# Editing an antibody Fv against an Arm DNA-binding domain

The surface this antibody covers has three parts: a stretch of strands with exposed hydrophobic side chains, a neighboring helical face, and loops rich in lysine. It belongs to an Arm DNA-binding domain-containing protein from an unclassified Mucilaginibacter, and the sequence here may be just one domain of that protein. All structures and effects on binding below are computed, not measured.

Target: MKTSQSFRVYFTIKSDKAKDGRAPLYAAVTVNKEKAFIALKQQISLSIWDFGKGAAKGTRDESRTVNAYLDEVRLSLGNCYKELLLKG

Starting Fv: VH: QVQLVESGPGRVKPSQTLSLTCTVSGDSLGFALYYKNWIRQPAGKELEWIGRIFLSGFTDYNPSLKSRVTISVDRSKNEFSLTLNSVTAADTAVYFCGRDGASEFIEYWGQGTLVTVSS VL: AIQMTQSPSTLSASVGDRVTITCRASQDINDNLAWYQQKPGKAPKLLIYDATSLQSGVPTRFSGSGSGTEFTLTISSLQPDDFASYYCQQDYYLATFGRGTKVEIK

Modelled complex:
Amino acid sequence: MKTSQSFRVYFTIKSDKAKDGRAPLYAAVTVNKEKAFIALKQQISLSIWDFGKGAAKGTRDESRTVNAYLDEVRLSLGNCYKELLLKG
Amino acid sequence: QVQLVESGPGRVKPSQTLSLTCTVSGDSLGFALYYKNWIRQPAGKELEWIGRIFLSGFTDYNPSLKSRVTISVDRSKNEFSLTLNSVTAADTAVYFCGRDGASEFIEYWGQGTLVTVSS
Amino acid sequence: AIQMTQSPSTLSASVGDRVTITCRASQDINDNLAWYQQKPGKAPKLLIYDATSLQSGVPTRFSGSGSGTEFTLTISSLQPDDFASYYCQQDYYLATFGRGTKVEIK
């Protein structure tokens, strides 16, 4: 019998790979305790990133654009996970 | 095992649109998580990255092709597609689809399909 | 776009030789570099990622080195299966390939 399934996504940037004040964006995806870091292939300004929230902090269009992008990624991955659950 | 297969017409007339589809099997979760790429190689010449798409629909394109290229994804079929408008003889090439892996580079490649642009 | 200058374009070698191929990026790409092998009529195969990491299933005679703008693929003792074309690729910003190095039998 299946137990309760878990699915989590949070976002981070890898500051140790930063160049010119920008760092690469990753999604950390956890499915039933298995975790993978997925490169999103976007460079995010260190100055706008909130590590605690896994999102851009902000007052300006750049942060709003980044957070809209993150929302789209989260939604797409969540919908894919729900579809995989229904298939099996 | 992850498998990628390109499909589409082998010949396209100049000024028309080239359309290809890549069908991905063997890892439905990986299809969602990893970028899907198109790459081409004219006969005897260098590899050229065309672009990539994430499951959300977000795309990156080679700037030299951006005005003519569209990549799309169909999650229900585990497919992604390439459309290249206004082709010329210079677009004759073997076209590969590819999927990234945990390395963050293209780990899985289709066998390639030759597309010839000719009258 | 980040240009990748790969040299040499063609290299003639014998089985057992140490082969070195270089790739130079037009700007600092940190370690965002891969090496691929391609045989005629086949798809490329990933050999090295992140400049120095060996992909699973790739023989240990292949190694990568470098960071920033200068990168090297080395084959420590060339085998018959290694006669192929080799491409570097950056993915720091909008992926680009080097023009390739064809390794031919001498």

Numbering is sequential along each chain and follows no antibody scheme. Binder residues are marked heavy-chain or light-chain.

In the starting model, the first two heavy-chain CDR loops lie across the strands and the helical face, while CDR-H3 reaches target Y26 and A39. Target K41 sits among side chains from both antibody chains, and the light chain also meets target K17 and K19. Each step edits the running best, which at first is this starting design.

Step 1. The edits are heavy-chain E to D at position 104 and light-chain N to D at position 30, and predicted affinity falls sharply. Heavy-chain E104, in CDR-H3, hydrogen bonds to target Y26, lies against Y26 and A39, and makes a backbone hydrogen bond to target K41. Light-chain N30 only grazes target K17. The variant cannot be placed reliably on the target, so there are no new contacts to read. Aspartate keeps the charge but is one methylene shorter and may not reach Y26, although the two edits cannot be separated.

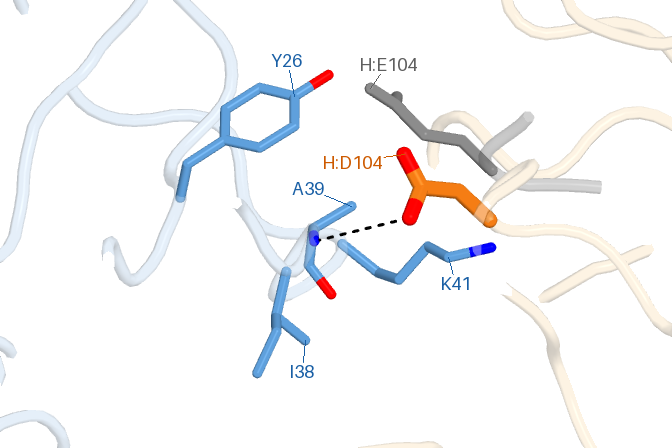
Heavy-chain E to D at position 104, with the old side chain in gray, the new one in orange, and target Y26, I38, A39 and K41 in blue. In every panel, a dashed line is a polar contact in that particular model; only those that persist from model to model count as bonds in the text.

Step 2. Heavy-chain F to I at position 58, paired with light-chain T to S at position 52, is computed to be unfavorable. The CDR-H2 phenylalanine rests on target Q42 and Y69, whereas isoleucine keeps only Y69. Elsewhere, heavy-chain F54 gains target L77 and heavy-chain R75 loses target C80. Light-chain position 52 makes no consistent contact in either form, so the loss of the broad aromatic ring is the likelier cause.

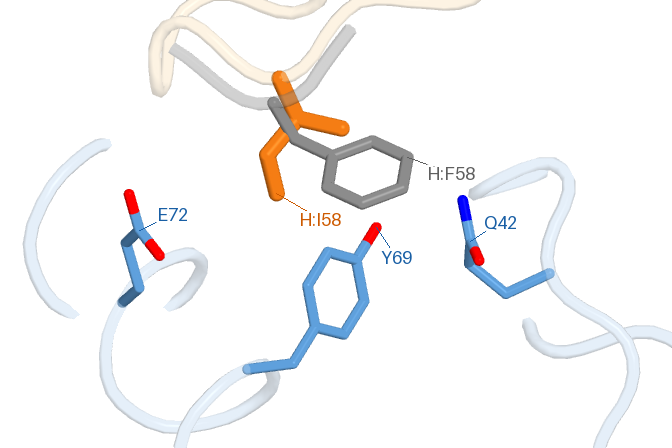
Heavy-chain F to I at position 58, beside target Q42, Y69 and E72.

Step 3. With heavy-chain Y to I at position 35 and heavy-chain D to Y at position 60, predicted binding is greatly reduced. Heavy-chain Y35, in CDR-H1, packs against target L40 and K41 and hydrogen bonds to the L40 backbone. Heavy-chain D60 just brushes target K41 and Q42. No dependable binding geometry emerges for the variant. A branched isoleucine may fit poorly where a flat ring sat, or trading an acid for a bulky tyrosine near the lysine may be costly.

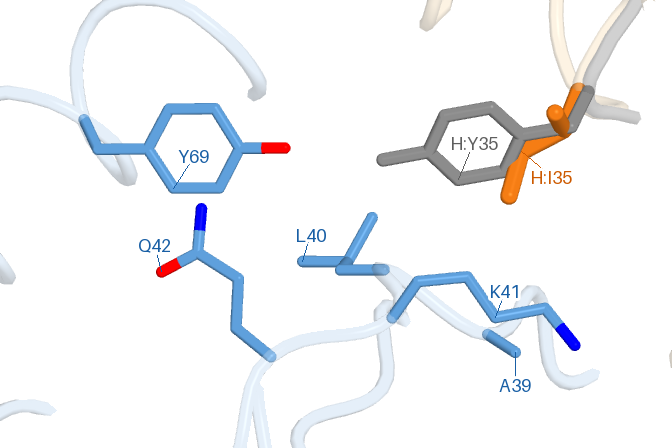
Heavy-chain Y to I at position 35, with target A39, L40, K41, Q42 and Y69.

Step 4. Heavy-chain E to I at position 104, made alone, is computed to be strongly unfavorable. The Fv no longer has a well-defined position on the target, and this time one residue is responsible. Isoleucine carries no charge and its side chain cannot hydrogen bond to target Y26, which suggests that hydrophobic packing cannot stand in for the carboxylate.

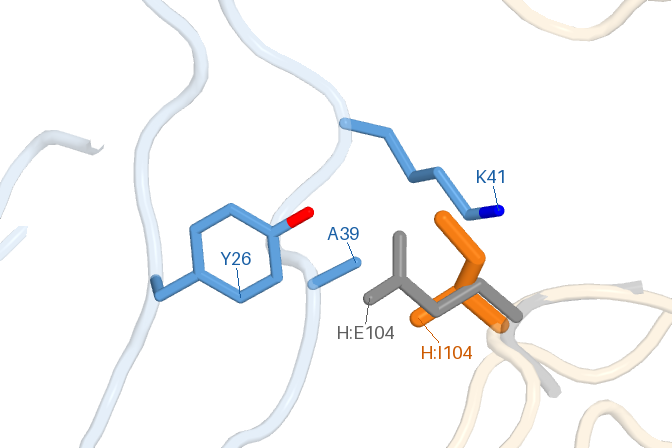
Heavy-chain E to I at position 104, near target Y26, A39 and K41.

Step 5. The edits are heavy-chain Y to H at position 35 and light-chain Y to T at position 93, and predicted affinity rises. Histidine stays against target K41 but gives up the tyrosine's hydrogen bond and packing with target L40. CDR-H2 shifts its contacts too: heavy-chain F54 gains target I38, heavy-chain L55 moves from target C80 to L77, and heavy-chain F58 trades target Q42 for E72. A smaller ring may let that loop settle better. Light-chain position 93 has no stable contact before or after, but an indirect contribution cannot be excluded. Both edits enter the running best.

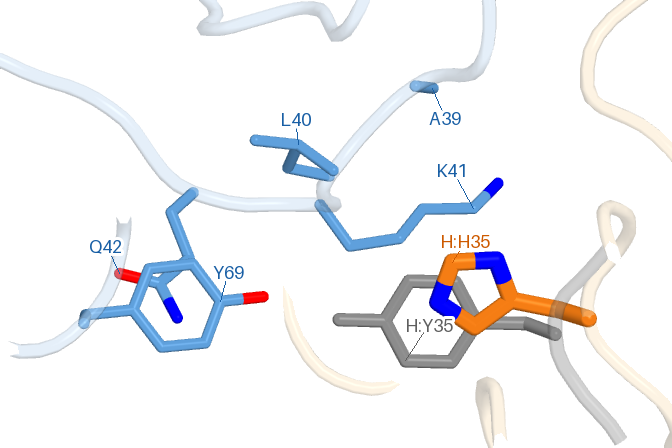
Heavy-chain Y to H at position 35, with target A39, L40, K41, Q42 and Y69.

Step 6. Heavy-chain E to D at position 104 and light-chain N to D at position 30 return on the new background, where predicted binding is greatly reduced. In the running best, heavy-chain E104 adds a salt bridge with target K14 to its earlier contacts, and light-chain N30 hydrogen bonds to the backbone of target K17. The variant again has no trustworthy placement. Shorter reach in CDR-H3 remains plausible, and the light-chain edit also removes an amide that can donate a hydrogen bond.

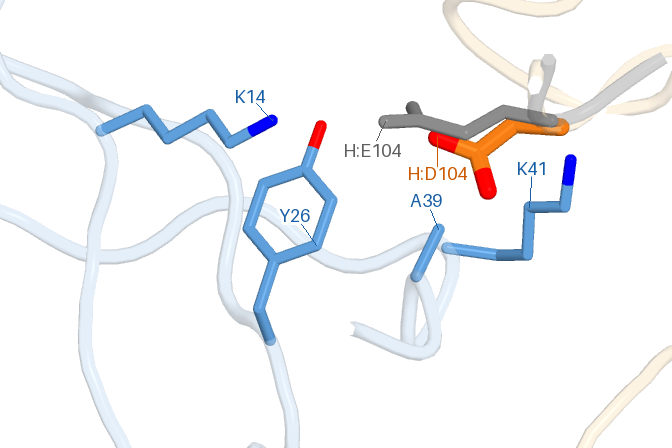
Heavy-chain E to D at position 104, laid onto the earlier design's pose, with target K14, Y26, A39 and K41.

Step 7. Two CDR-H1 edits, heavy-chain L to F at position 29 and heavy-chain Y to I at position 34, are together computed to be unfavorable. The leucine touches both target V31 and L84, but phenylalanine keeps only L84. The tyrosine rests on target I38, while isoleucine finds no lasting partner. Heavy-chain F58 gains target S76, but heavy-chain L33, F54 and E104 lose target V29, V73 and the K14 salt bridge, respectively. The loop seems to fit the strands less well, though either edit could be responsible.

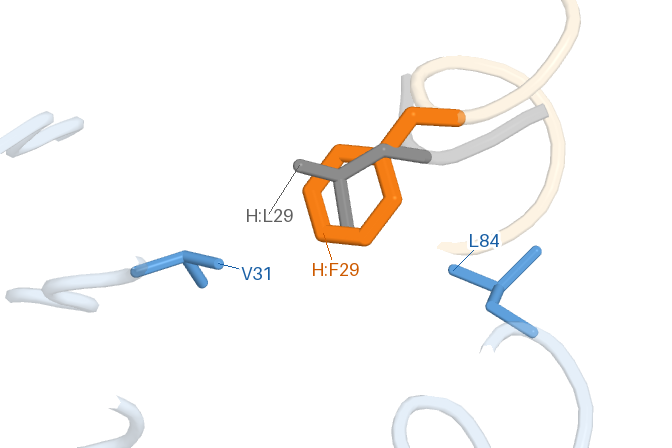
Heavy-chain L to F at position 29, beside target V31 and L84.

Step 8. After heavy-chain D to E at position 100, predicted affinity falls steeply. Both acids form a salt bridge from CDR-H3 to target K41, so that contact alone does not explain the result. The neighbors do change. Heavy-chain L33 and F54 both lose target I38, with F54 now meeting target K41. Heavy-chain H35 leaves that lysine for a hydrogen bond to the target A39 backbone, and heavy-chain A32 gains target L84. The extra methylene may preserve the ion pair at the expense of the surrounding packing.

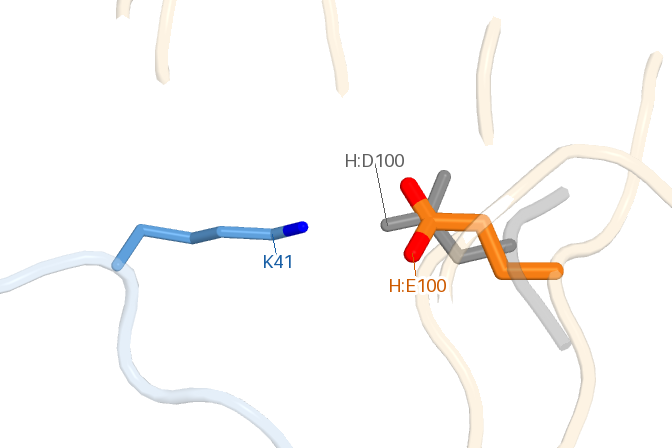
Heavy-chain D to E at position 100, with target K41.

Step 9. Combining heavy-chain E to F at position 104 with light-chain Y to Q at position 92 is computed to be strongly unfavorable. The variant yields no credible complex. Phenylalanine cannot reproduce the glutamate's salt bridge with target K14 or its hydrogen bond to Y26, and glutamine removes a CDR-L3 ring that lies against target K19 and Q43. Step 4 suggests that losing the glutamate could be enough by itself.

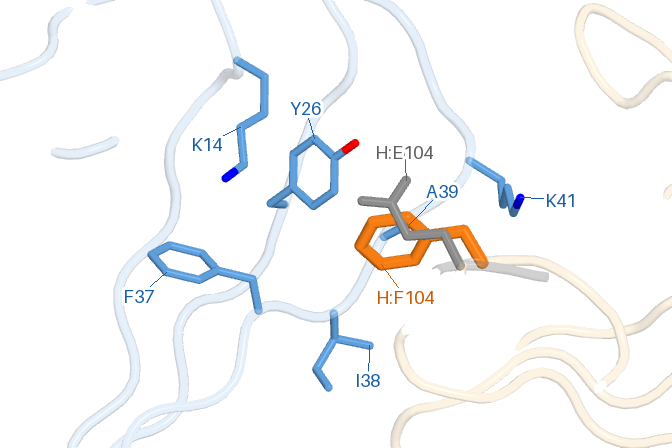
Heavy-chain E to F at position 104, among target K14, Y26, F37, I38, A39 and K41.

Step 10. With heavy-chain S to P at position 56, predicted binding is improved. Serine and proline both merely skim target S76, so the contacts do not explain the gain. Proline restricts the backbone and may steady CDR-H2 in a shape that presents heavy-chain F54, L55 and F58 to the target, but that is an inference. The proline is carried forward in the running best.

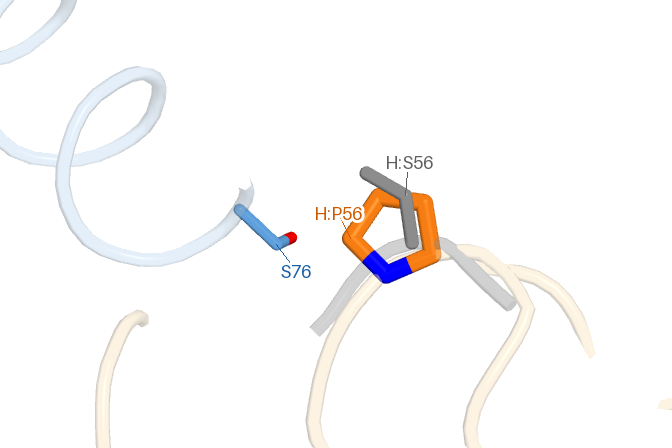
Heavy-chain S to P at position 56, next to target S76.

Step 11. The edit is heavy-chain H to E at position 35, and predicted affinity falls a long way. Histidine packs against target K41, whereas glutamate makes only glancing contact with target A39 and K41. Heavy-chain L29 also loses target V31, and heavy-chain E104 loses its salt bridge with target K14. An acid near a lysine sounds attractive, but heavy-chain D100 and light-chain D91 already supply that charge. Taken with the tyrosine and isoleucine variants, this suggests that the position prefers a flat ring.

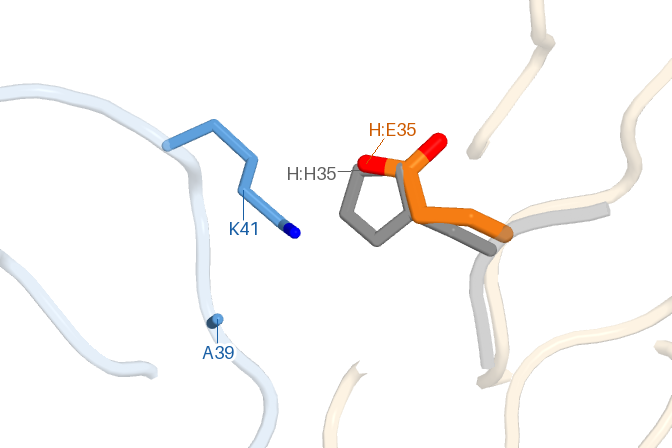
Heavy-chain H to E at position 35, with target A39 and K41.

Step 12. Light-chain D to Y at position 31 and light-chain Y to L at position 92 leave predicted binding essentially unchanged. The first edit removes a salt bridge with target K17, and the new tyrosine makes no regular contact. The leucine keeps target Q43 but loses K19. Meanwhile, heavy-chain E104 picks up a salt bridge with target K17, and light-chain N30 replaces light-chain D28 against target K19. These exchanges may offset the losses, since long lysine side chains can reach several partners. Neither edit is kept.

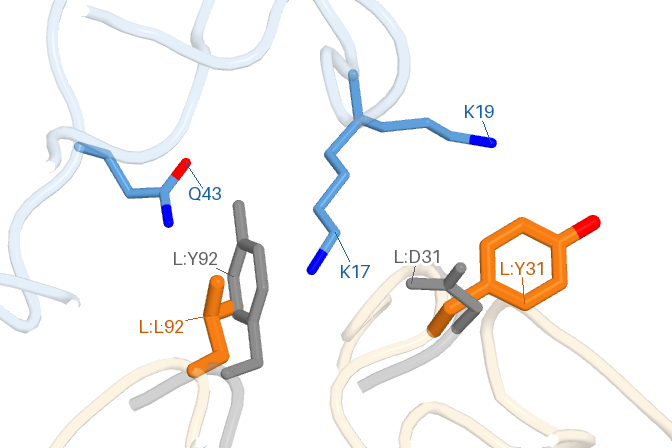
Light-chain Y to L at position 92 and D to Y at position 31, with target K17, K19 and Q43.

Step 13. Heavy-chain F to V at position 58 is computed to be unfavorable. In the running best, the ring spans target Y69, E72 and V73, about a turn of helix. Valine reaches only Y69, and a new contact between heavy-chain L55 and target V73 does not make up the difference. As with isoleucine in step 2, a smaller branched side chain appears to cover too little of this surface.

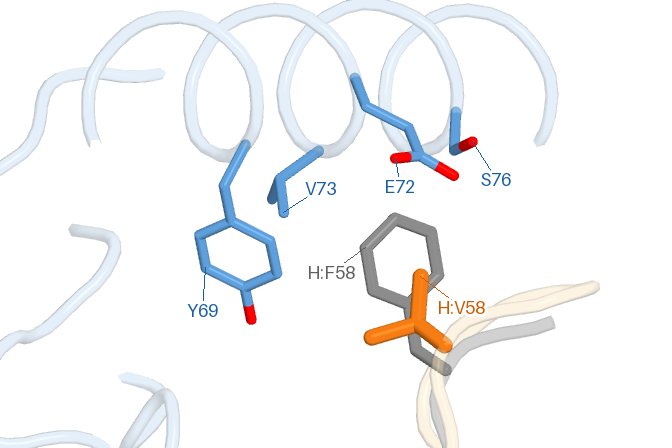
Heavy-chain F to V at position 58, facing target Y69, E72, V73 and S76.

Step 14. With heavy-chain L to A at position 33 and light-chain N to D at position 32, predicted binding is greatly reduced. The CDR-H1 leucine sits on target V29 and I38, and alanine retains only I38, probably leaving a gap in the hydrophobic packing. Light-chain position 32 has no persistent target contact in either form, although its new charge could act indirectly.

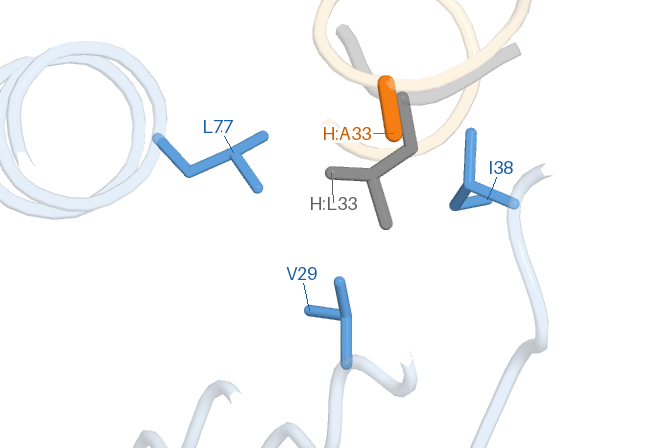
Heavy-chain L to A at position 33, with target V29, I38 and L77.

Step 15. The edit is heavy-chain L to Y at position 33, and predicted affinity falls. Tyrosine keeps target V29 and I38 and adds A36, so lost contacts are not the explanation. Its larger ring or polar hydroxyl may be awkward in this nonpolar patch. Alongside the alanine variant, it points to a site that suits a medium-sized aliphatic side chain.

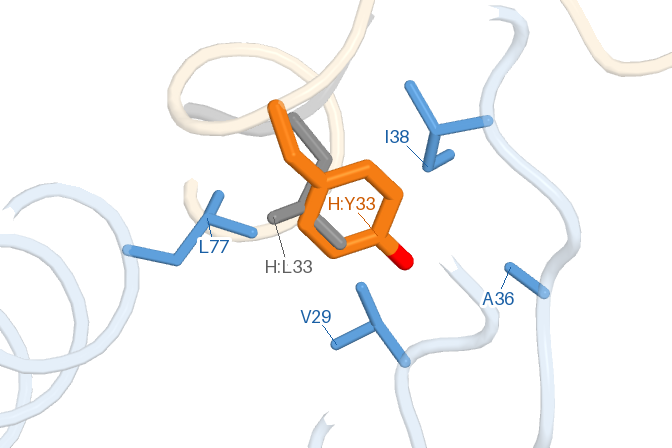
Heavy-chain L to Y at position 33, with target V29, A36, I38 and L77.

The best design overall is the one from step 10. It carries heavy-chain Y to H at position 35, heavy-chain S to P at position 56 and light-chain Y to T at position 93. Its predicted binding is improved over the start, and its interface is modelled with confidence.

Final Fv: VH: QVQLVESGPGRVKPSQTLSLTCTVSGDSLGFALYHKNWIRQPAGKELEWIGRIFLPGFTDYNPSLKSRVTISVDRSKNEFSLTLNSVTAADTAVYFCGRDGASEFIEYWGQGTLVTVSS VL: AIQMTQSPSTLSASVGDRVTITCRASQDINDNLAWYQQKPGKAPKLLIYDATSLQSGVPTRFSGSGSGTEFTLTISSLQPDDFASYYCQQDYTLATFGRGTKVEIK

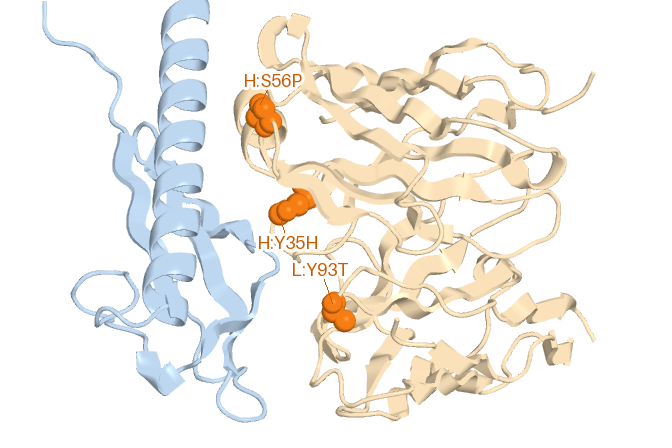
The whole final complex, with the target in pale blue, the binder in pale orange and the side chains that differ from the start as orange spheres.

Against this target, the predictions favor acids of a particular length at the center of the interface. Heavy-chain E104 reaches target K14 and Y26, while heavy-chain D100 pairs with target K41, as does the untested light-chain D91. Beside that lysine, a ring at heavy-chain position 35 does best, with histidine in the top design.

Around this center, the predictions favor closely fitted nonpolar side chains: leucine at heavy-chain position 33 on target V29 and I38, and phenylalanine at heavy-chain position 58 on the helix, with proline nearby at heavy-chain position 56. Heavy-chain L29 and Y34 also look worth keeping, though they are tested only as a pair. The light-chain contacts with target K17 and K19 appear more forgiving, on the evidence of one step.

The edits to avoid, by these predictions, are replacing heavy-chain E104, lengthening heavy-chain D100, putting an acid at heavy-chain position 35, shrinking heavy-chain F58, and making heavy-chain L33 much smaller or larger.